Substitutions in a minibinder against the Clp protease proteolytic subunit

The target is the proteolytic subunit of the ATP-dependent Clp protease. Its sequence is: MNLIPSVVEKSSDGERAYDIYSRLLKDRIIILSGEIDDNLANSIVAQLLYLDSLNHDPINLYINSPGGSITAGMAIYDTMNYIKSKVSTICIGMAASMAAFLLSSGEKGMRFILPNGEVMIHQPLGGAQGQATEIKIAAERILKLKEKLNKILSENTGQSLEKISHDTERDYFLSADEALEYGLIDKILKN

The starting design is a 90-residue minibinder: DEDYIILKLALRLIFPADPEKYEEFEEVFDRILEKNKDVRFRIVGFSVGEGVIQFEIGNREYTISVDMSAEEVEALLKEAVEADRRRRRR

In silico complex, binder last:
């Protein structure tokens, strides 16, 4: 069951109702939740573009996601780098796979995690069956994606490309403290 | 040979943390296939997530995985080649 609360905001011009996500968006807060697919990515991209059109104050991207499609995730990544607004990333719950990649790609100094957040990094998954030419094309594509994503992750974390390549060959889980030490985030947020 | 190129790519994808191991598998495939050039070898597929490569020797499909040792792969290939030769002698 998916319940979306409504809120009422009063002003000198009267009352206005929002669903909670629309109200948060007004404050430049975007929630990236669930598996990253084309529909989710298009929604996040639209929100980023909309907020950037209003002003260039920081955008706060909260991430609670197991990851998903690399192509969809790259659409979000490219948009984060294309717009003029700086994007702060905040891990709540989990940022795994492509979501961890996005978390680490927030504005330096503005990449955060709540204390019980968990991060997981690993290489691109994939495969192919069929005719030899099709299999070769798929293998070469996966290798190129691996190289591109690992290079960016290396830059984001300050870890060597060799260390990134080694660590991402398997599911590599990090606590908030470990993610900070690794360079995936800049600060653990506490009150 | 295209199938052999694909094998090497797939091995590097499924054994990314251990270059010595994919080199061991490469060496086993090299040795067995060079000694048995009369055998038809074809890549059928691979999966990074499952850590497997699927191929045919003759008209029969075989699978290797990241969990196998080089010795187990060698034994599989030798049996596959032997079985193909037994089928072809008929």
């Amino acid at each position: 069951m998916n319940l979306i609360p409504s809120v009422v905001e009063k002003s000198s011009d009267g009352e206005r109702a929002y669903d909670i996500y629309s109200r948060l968006l007004k404050d430049r807060i975007i929630i990236l939740s669930g598996e990253i697919d084309d529909n989710l990515a298009n929604s996040i991209v639209a929100q980023l573009l909309y907020l950037d059109s209003l002003n260039h104050d920081p955008i706060n991207l909260y991430i609670n996601s197991p990851g998903g499609s690399i192509t969809a995730g790259m659409a979000i990544y490219d948009t984060m780098n294309y717009i003029k607004s700086k994007v702060s990333t905040i891990c709540i719950g989990m940022a795994a796979s492509m979501a961890a990649f996005l978390l680490s790609s927030g504005e330096k100094g503005m990449r955060f995690i709540l204390p019980n957040g968990e991060v997981m990094i690993h290489q691109p998954l994939g495969g192919a069956q069929g005719q030899a030419t099709e299999i070769k094309i798929a293998a070469e594509r996966i290798l190129k994606l691996k190289e591109k994503l690992n290079k960016i992750l290396s830059e984001n974390t300050g870890q060597s490309l060799e260390k990134i390549s080694h660590d991402t060959e398997r599911d590599y889980f990090l606590s908030a403290d470990e993610a900070l030490e690794y360079g995936l985030i800049d600060k653990i947020l506490k009150n | 040979d295209e199938d052999y190129i694909i094998l090497k790519l797939a091995l590097r994808l499924i054994f990314p943390a251990d270059p010595e191991k994919y080199e061991e598998f490469e060496e086993v495939f090299d040795r067995i296939l060079e000694k048995n050039k009369d055998v038809r070898f074809r890549i059928v597929g691979f999966s990074v997530g499952e850590g497997v490569i699927q191929f045919e020797i003759g008209n029969r499909e075989y699978t290797i995985s990241v969990d196998m040792s080089a010795e187990e792969v060698e034994a599989l290939l030798k049996e596959a080649v032997e079985a193909d030769r037994r089928r072809r002698r008929r």

The site on the target comprises a short strand with flanking loops (Gln123 to Gln131), the helix that follows (Ala132 to Lys146), and a polar patch between Ser165 and Arg170. The binder pairs its first strand with the target strand and lays its first helix against the target helix. All structures and binding effects here, however plausible, are computed predictions rather than measurements. Each mutant is made from, and compared with, the best design so far, called the baseline.

The Ala17Gly mutant is predicted to bind about as strongly as the baseline. Binder Ala17 sits in a loop and only grazes target His166 and Glu169. Glycine does likewise and also brushes Ser165, so the methyl group seems to contribute little. Alanine stays.

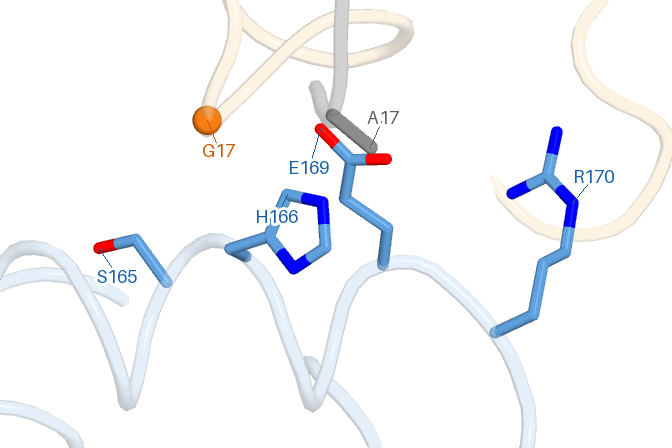
Ala17Gly beside target Ser165, His166, Glu169 and Arg170, with the old side chain gray, the new one orange and target residues blue. These views use one predicted model apiece and draw its polar contacts as dashes; the text counts only contacts that most of the models share.

If Phe46Glu is made, the baseline is expected to remain the better binder by far. Phe46, on the binder's first strand, packs against target Gly127, Ile135, Ala139 and Ile142 and shares a backbone hydrogen bond with Ala128. The mutant cannot be placed reliably, probably because a carboxylate is costly to bury on this nonpolar surface.

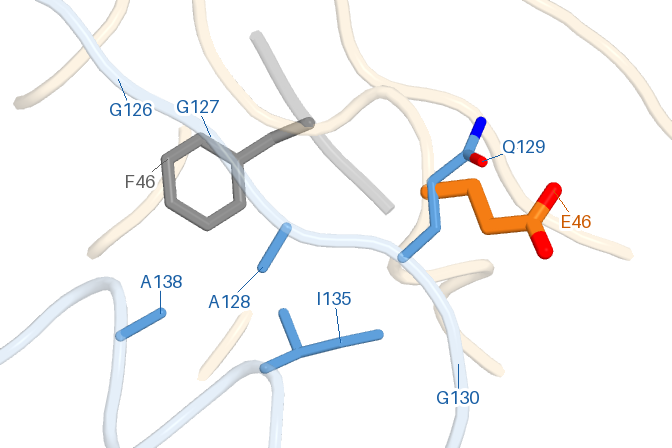
Phe46Glu laid onto the earlier design's pose, near target Gly126 to Gly130, Ile135 and Ala138.

The mutant combining Glu2Arg and Val48Arg loses much of its predicted affinity. In the baseline, helix residue Glu2 rests on target Ala132, while loop residue Val48 lies against target Gln123, Leu125 and Gly126, with a backbone hydrogen bond to Gly126. No dependable complex emerges for the mutant. A long, charged arginine may fit poorly in the valine's place, though neither substitution is tested alone.

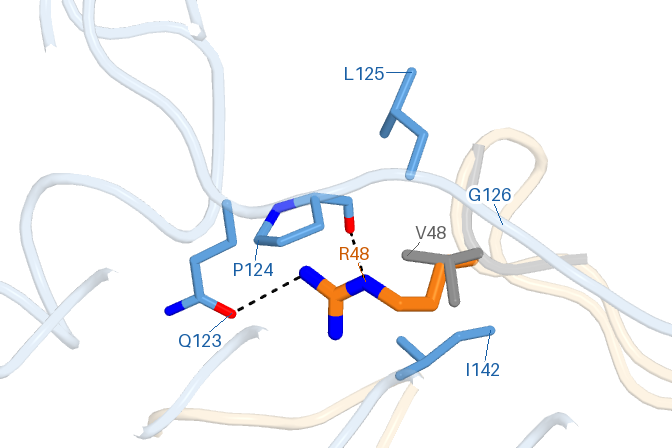
Val48Arg with target Gln123 to Gly126 and Ile142.

Taken together, Arg12His and Ala17Leu appear to disfavor binding in the model. Arg12, in the binder's first helix, has no steady partner, whereas histidine reaches target Leu143. Binder Leu17 presses on Ser165 and His166, in a patch that alanine only skims. These added contacts do not explain the loss, and the pair is dropped.

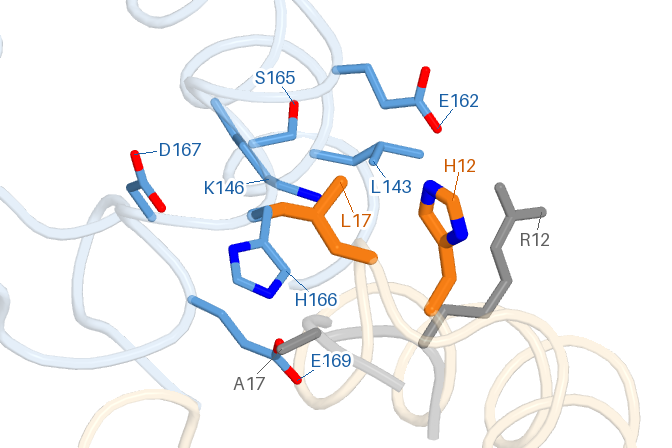
Arg12His and Ala17Leu with target residues including Leu143, Ser165, His166 and Glu169.

Ile6Val makes the design a stronger predicted binder. At this position in the first helix, both side chains contact target Ala132, Ile135 and Lys136. Elsewhere, binder Ile43 gains contact with Ala132, and Phe46 with Ala128. Removing one carbon may let the neighboring strand settle closer while preserving the nonpolar contact. This mutant becomes the baseline.

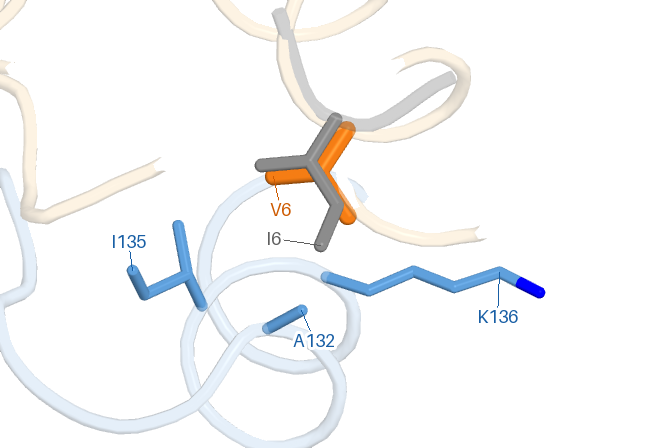
Ile6Val with target Ala132, Ile135 and Lys136.

The mutant with Glu2Ile and Phe15Tyr seems, as modelled, to bind about as strongly as the baseline. Binder Glu2 touches target Ala132 and hydrogen-bonds to Thr133; isoleucine keeps Ala132 and exchanges that bond for packing against Lys136, possibly an even trade. Either aromatic ring at binder position 15 only brushes Glu169. Neither substitution is kept.

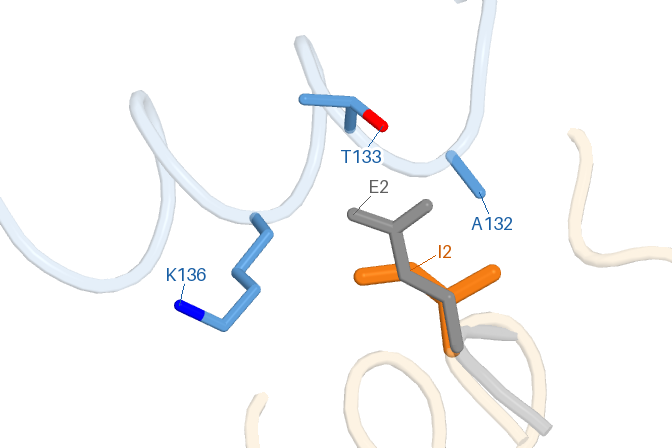
Glu2Ile with target Ala132, Thr133 and Lys136.

If Glu2Leu and Leu13Trp go ahead, the baseline is predicted to be much the better binder. Leu13, in the binder's first helix, nestles against target Ala139, Ile142 and Leu143, and Glu2 meets Ala132 and Thr133. The mutant has no convincing bound arrangement. Since position 2 accepts isoleucine in the previous pair, crowding by the large indole is the likelier cause, though it is not isolated.

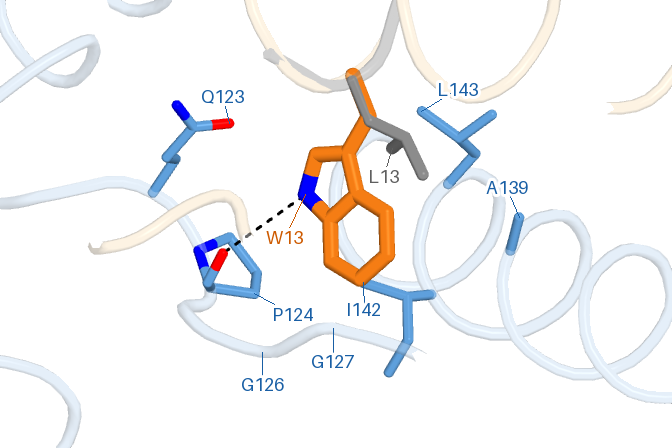
Leu13Trp with target residues including Ala139, Ile142 and Leu143.

The mutant carrying Pro16Glu and Ile43Leu loses predicted affinity. Binder loop residue Pro16 lies against target Lys146 and Glu169; glutamate forms a salt bridge with Lys146, while the Glu169 contact passes to binder Ala17. On the first strand, Leu43 keeps target Ile135 but loses Ala132. The new charge pair may not repay the altered packing or the loss of a strand-favoring, beta-branched residue. The baseline stands.

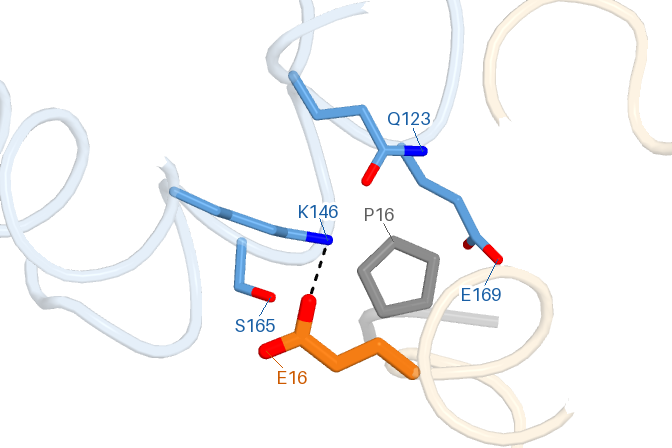
Pro16Glu with target Gln123, Lys146, Ser165 and Glu169.

As a pair, Ile14Val and Ile43Thr appear to weaken computed binding. Shortening binder helix residue 14 removes its faint contact with target Glu169 and Arg170. Binder Ile43 packs against Ala132 and Ile135, whereas threonine only grazes Gly130 and Ile135. Threonine retains beta branching, so the loss may reflect its smaller, more polar surface, although Val14 could contribute. Both are discarded.

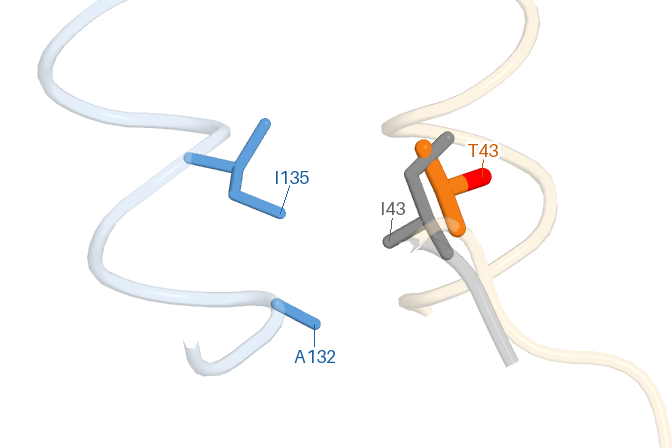
Ile43Thr with target Ala132 and Ile135.

Phe15Asp with Ile43Asn renders the design a far weaker predicted binder. Its position on the target becomes uncertain. Asparagine would put a polar amide where binder Ile43 covers target Ala132 and Ile135, and aspartate would bring a negative charge near target Glu169, which helix residue Phe15 lightly touches. Either could be responsible.

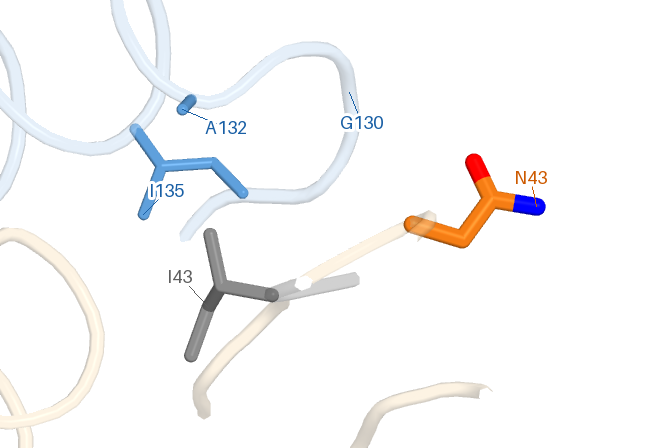
Ile43Asn laid onto the earlier design's pose, near target Gly130, Ala132 and Ile135.

The mutant with Leu13His and Gly51Pro is predicted to bind less strongly than the baseline. Binder His13 keeps target Ala139 and Ile142 and hydrogen-bonds to the Ala139 backbone, but loses Leu143; binder Leu9 gains Lys136. Position 51, on the binder's second strand, grazes Arg170 either way. A polar ring may suit the nonpolar target helix less well than leucine, or proline may strain the strand.

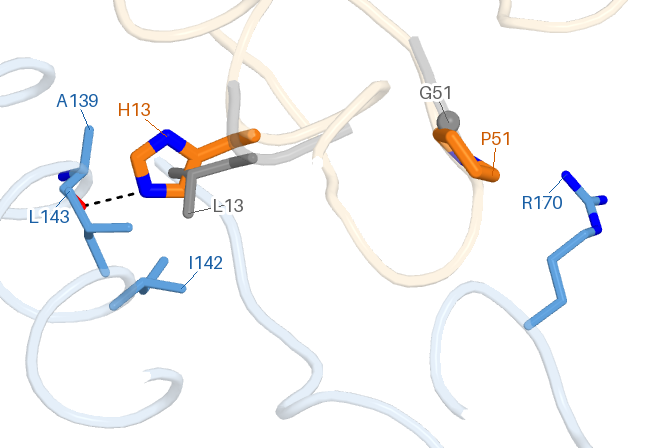
Leu13His and Gly51Pro with target Ala139, Ile142, Leu143 and Arg170.

If Ala10Val and Gly49Glu are made, the baseline is expected to be outperformed as a binder. Ala10, in the binder's first helix, has no lasting contact, while valine just reaches target Ile135 and Ala139. In a binder loop, Glu49 replaces glycine's glancing contacts with packing against target Leu125 and a hydrogen bond to the Gly126 backbone. Binder Leu9 also gains Lys136, and Phe46 gains Ala138. Fuller packing plausibly explains the improvement, and both substitutions enter the baseline.

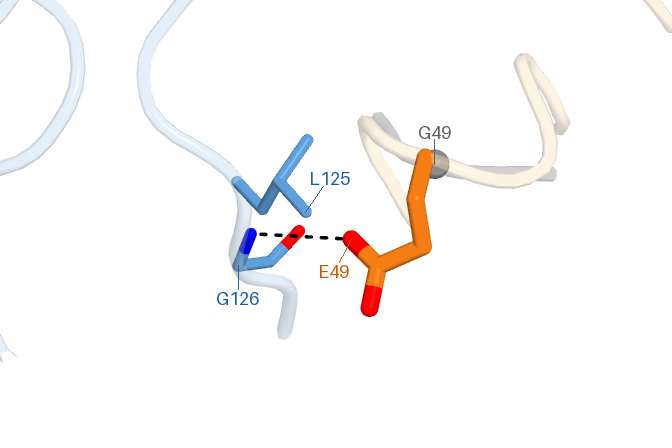
Gly49Glu with target Leu125 and Gly126.

The Val6Arg mutant suffers a large loss of predicted affinity. Binder Val6 fits against target Ala132, Ile135 and Lys136, and with arginine there is no trustworthy binding mode. A spot that prefers valine to isoleucine probably lacks room for arginine, whose charge would also lie near Lys136. Valine stays.

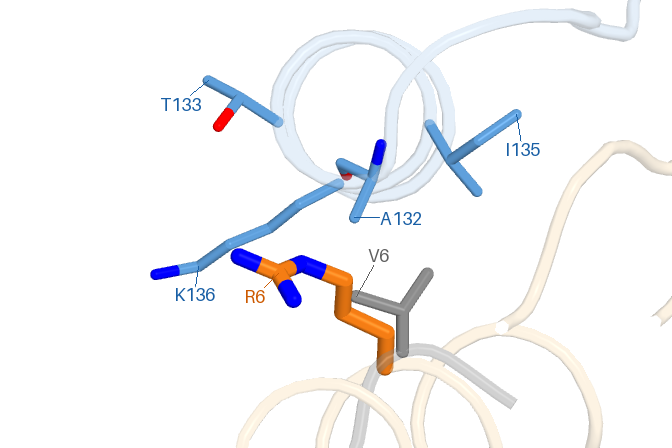
Val6Arg with target Ala132, Thr133, Ile135 and Lys136.

Taken on its own, Glu50Asp appears roughly neutral for predicted binding. Binder loop residue Glu50 scarcely reaches target Arg170, and the shorter aspartate makes no consistent contact. That marginal interaction seems to matter little, and the baseline is unchanged.

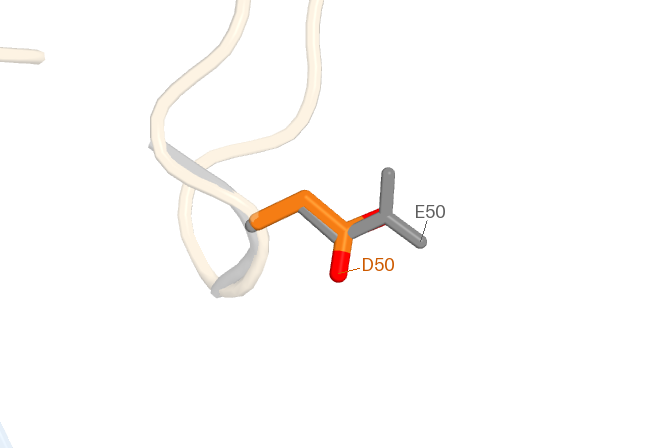
Glu50Asp, with no target residue close enough to be drawn.

Gly45Ser with Phe46Ser leaves the design far less potent in computed binding. On the binder's first strand, Gly45 skims target Ala128, Gln129 and Ile135, while Phe46 bridges the target strand and helix. The mutant finds no reliable placement. Losing the aromatic ring is a likely cause, as with Phe46Glu, though a side chain at position 45 could also crowd the paired strands.

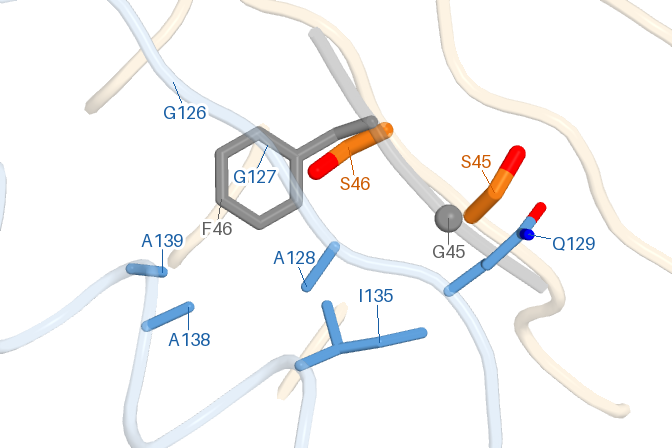
Gly45Ser and Phe46Ser with target Gly126 to Gln129, Ile135, Ala138 and Ala139.

The mutant with Ile14Leu and Pro16Ser is predicted to bind more strongly than the baseline. Binder Ile14 has no persistent contact in this baseline, while leucine lightly touches target Glu169. Ser16 exchanges proline's packing against target Lys146 and Glu169 for a hydrogen bond to Lys146, and binder Ala17 loses its packing against His166. The new bond or a more adaptable loop may help, but the two substitutions cannot be separated. Both are kept.

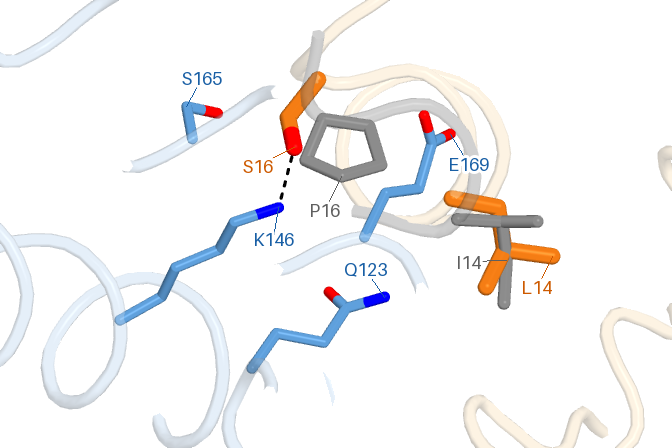
Ile14Leu and Pro16Ser with target Gln123, Lys146, Ser165 and Glu169.

The best design carries Ile6Val, Ala10Val, Ile14Leu, Pro16Ser and Gly49Glu. It is predicted to bind far better than the starting design, through a confidently modelled interface. Its sequence is: DEDYIVLKLVLRLLFSADPEKYEEFEEVFDRILEKNKDVRFRIVGFSVEEGVIQFEIGNREYTISVDMSAEEVEALLKEAVEADRRRRRR

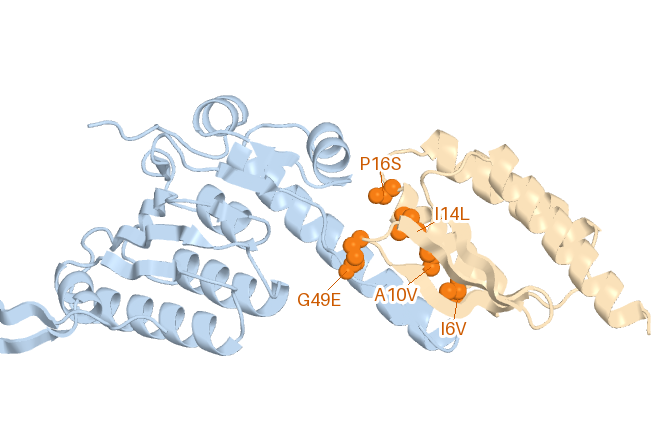
The final complex, with the target pale blue, the binder pale orange and side chains that differ from the start as orange spheres.

The predictions favor a binder that pairs with the target strand, here through the backbones of Val44, Phe46 and Val48, and covers the target helix with well-sized nonpolar side chains. That means phenylalanine at binder position 46, isoleucine at 43, leucine at 13 and a compact valine at 6, with Leu9 and Val48 extending the packing. Polar residues suit the rim, where binder Ser16 bonds to target Lys146 and binder Glu49 lies against target Leu125, although each arrives with a second substitution. Binder positions 2, 15, 17 and 50 tolerate some change. The predictions argue against charge at 6 or 46 and, less directly, against polar residues at 43, tryptophan or histidine at 13, and arginine at 48. An added contact or salt bridge does not by itself signal stronger predicted binding.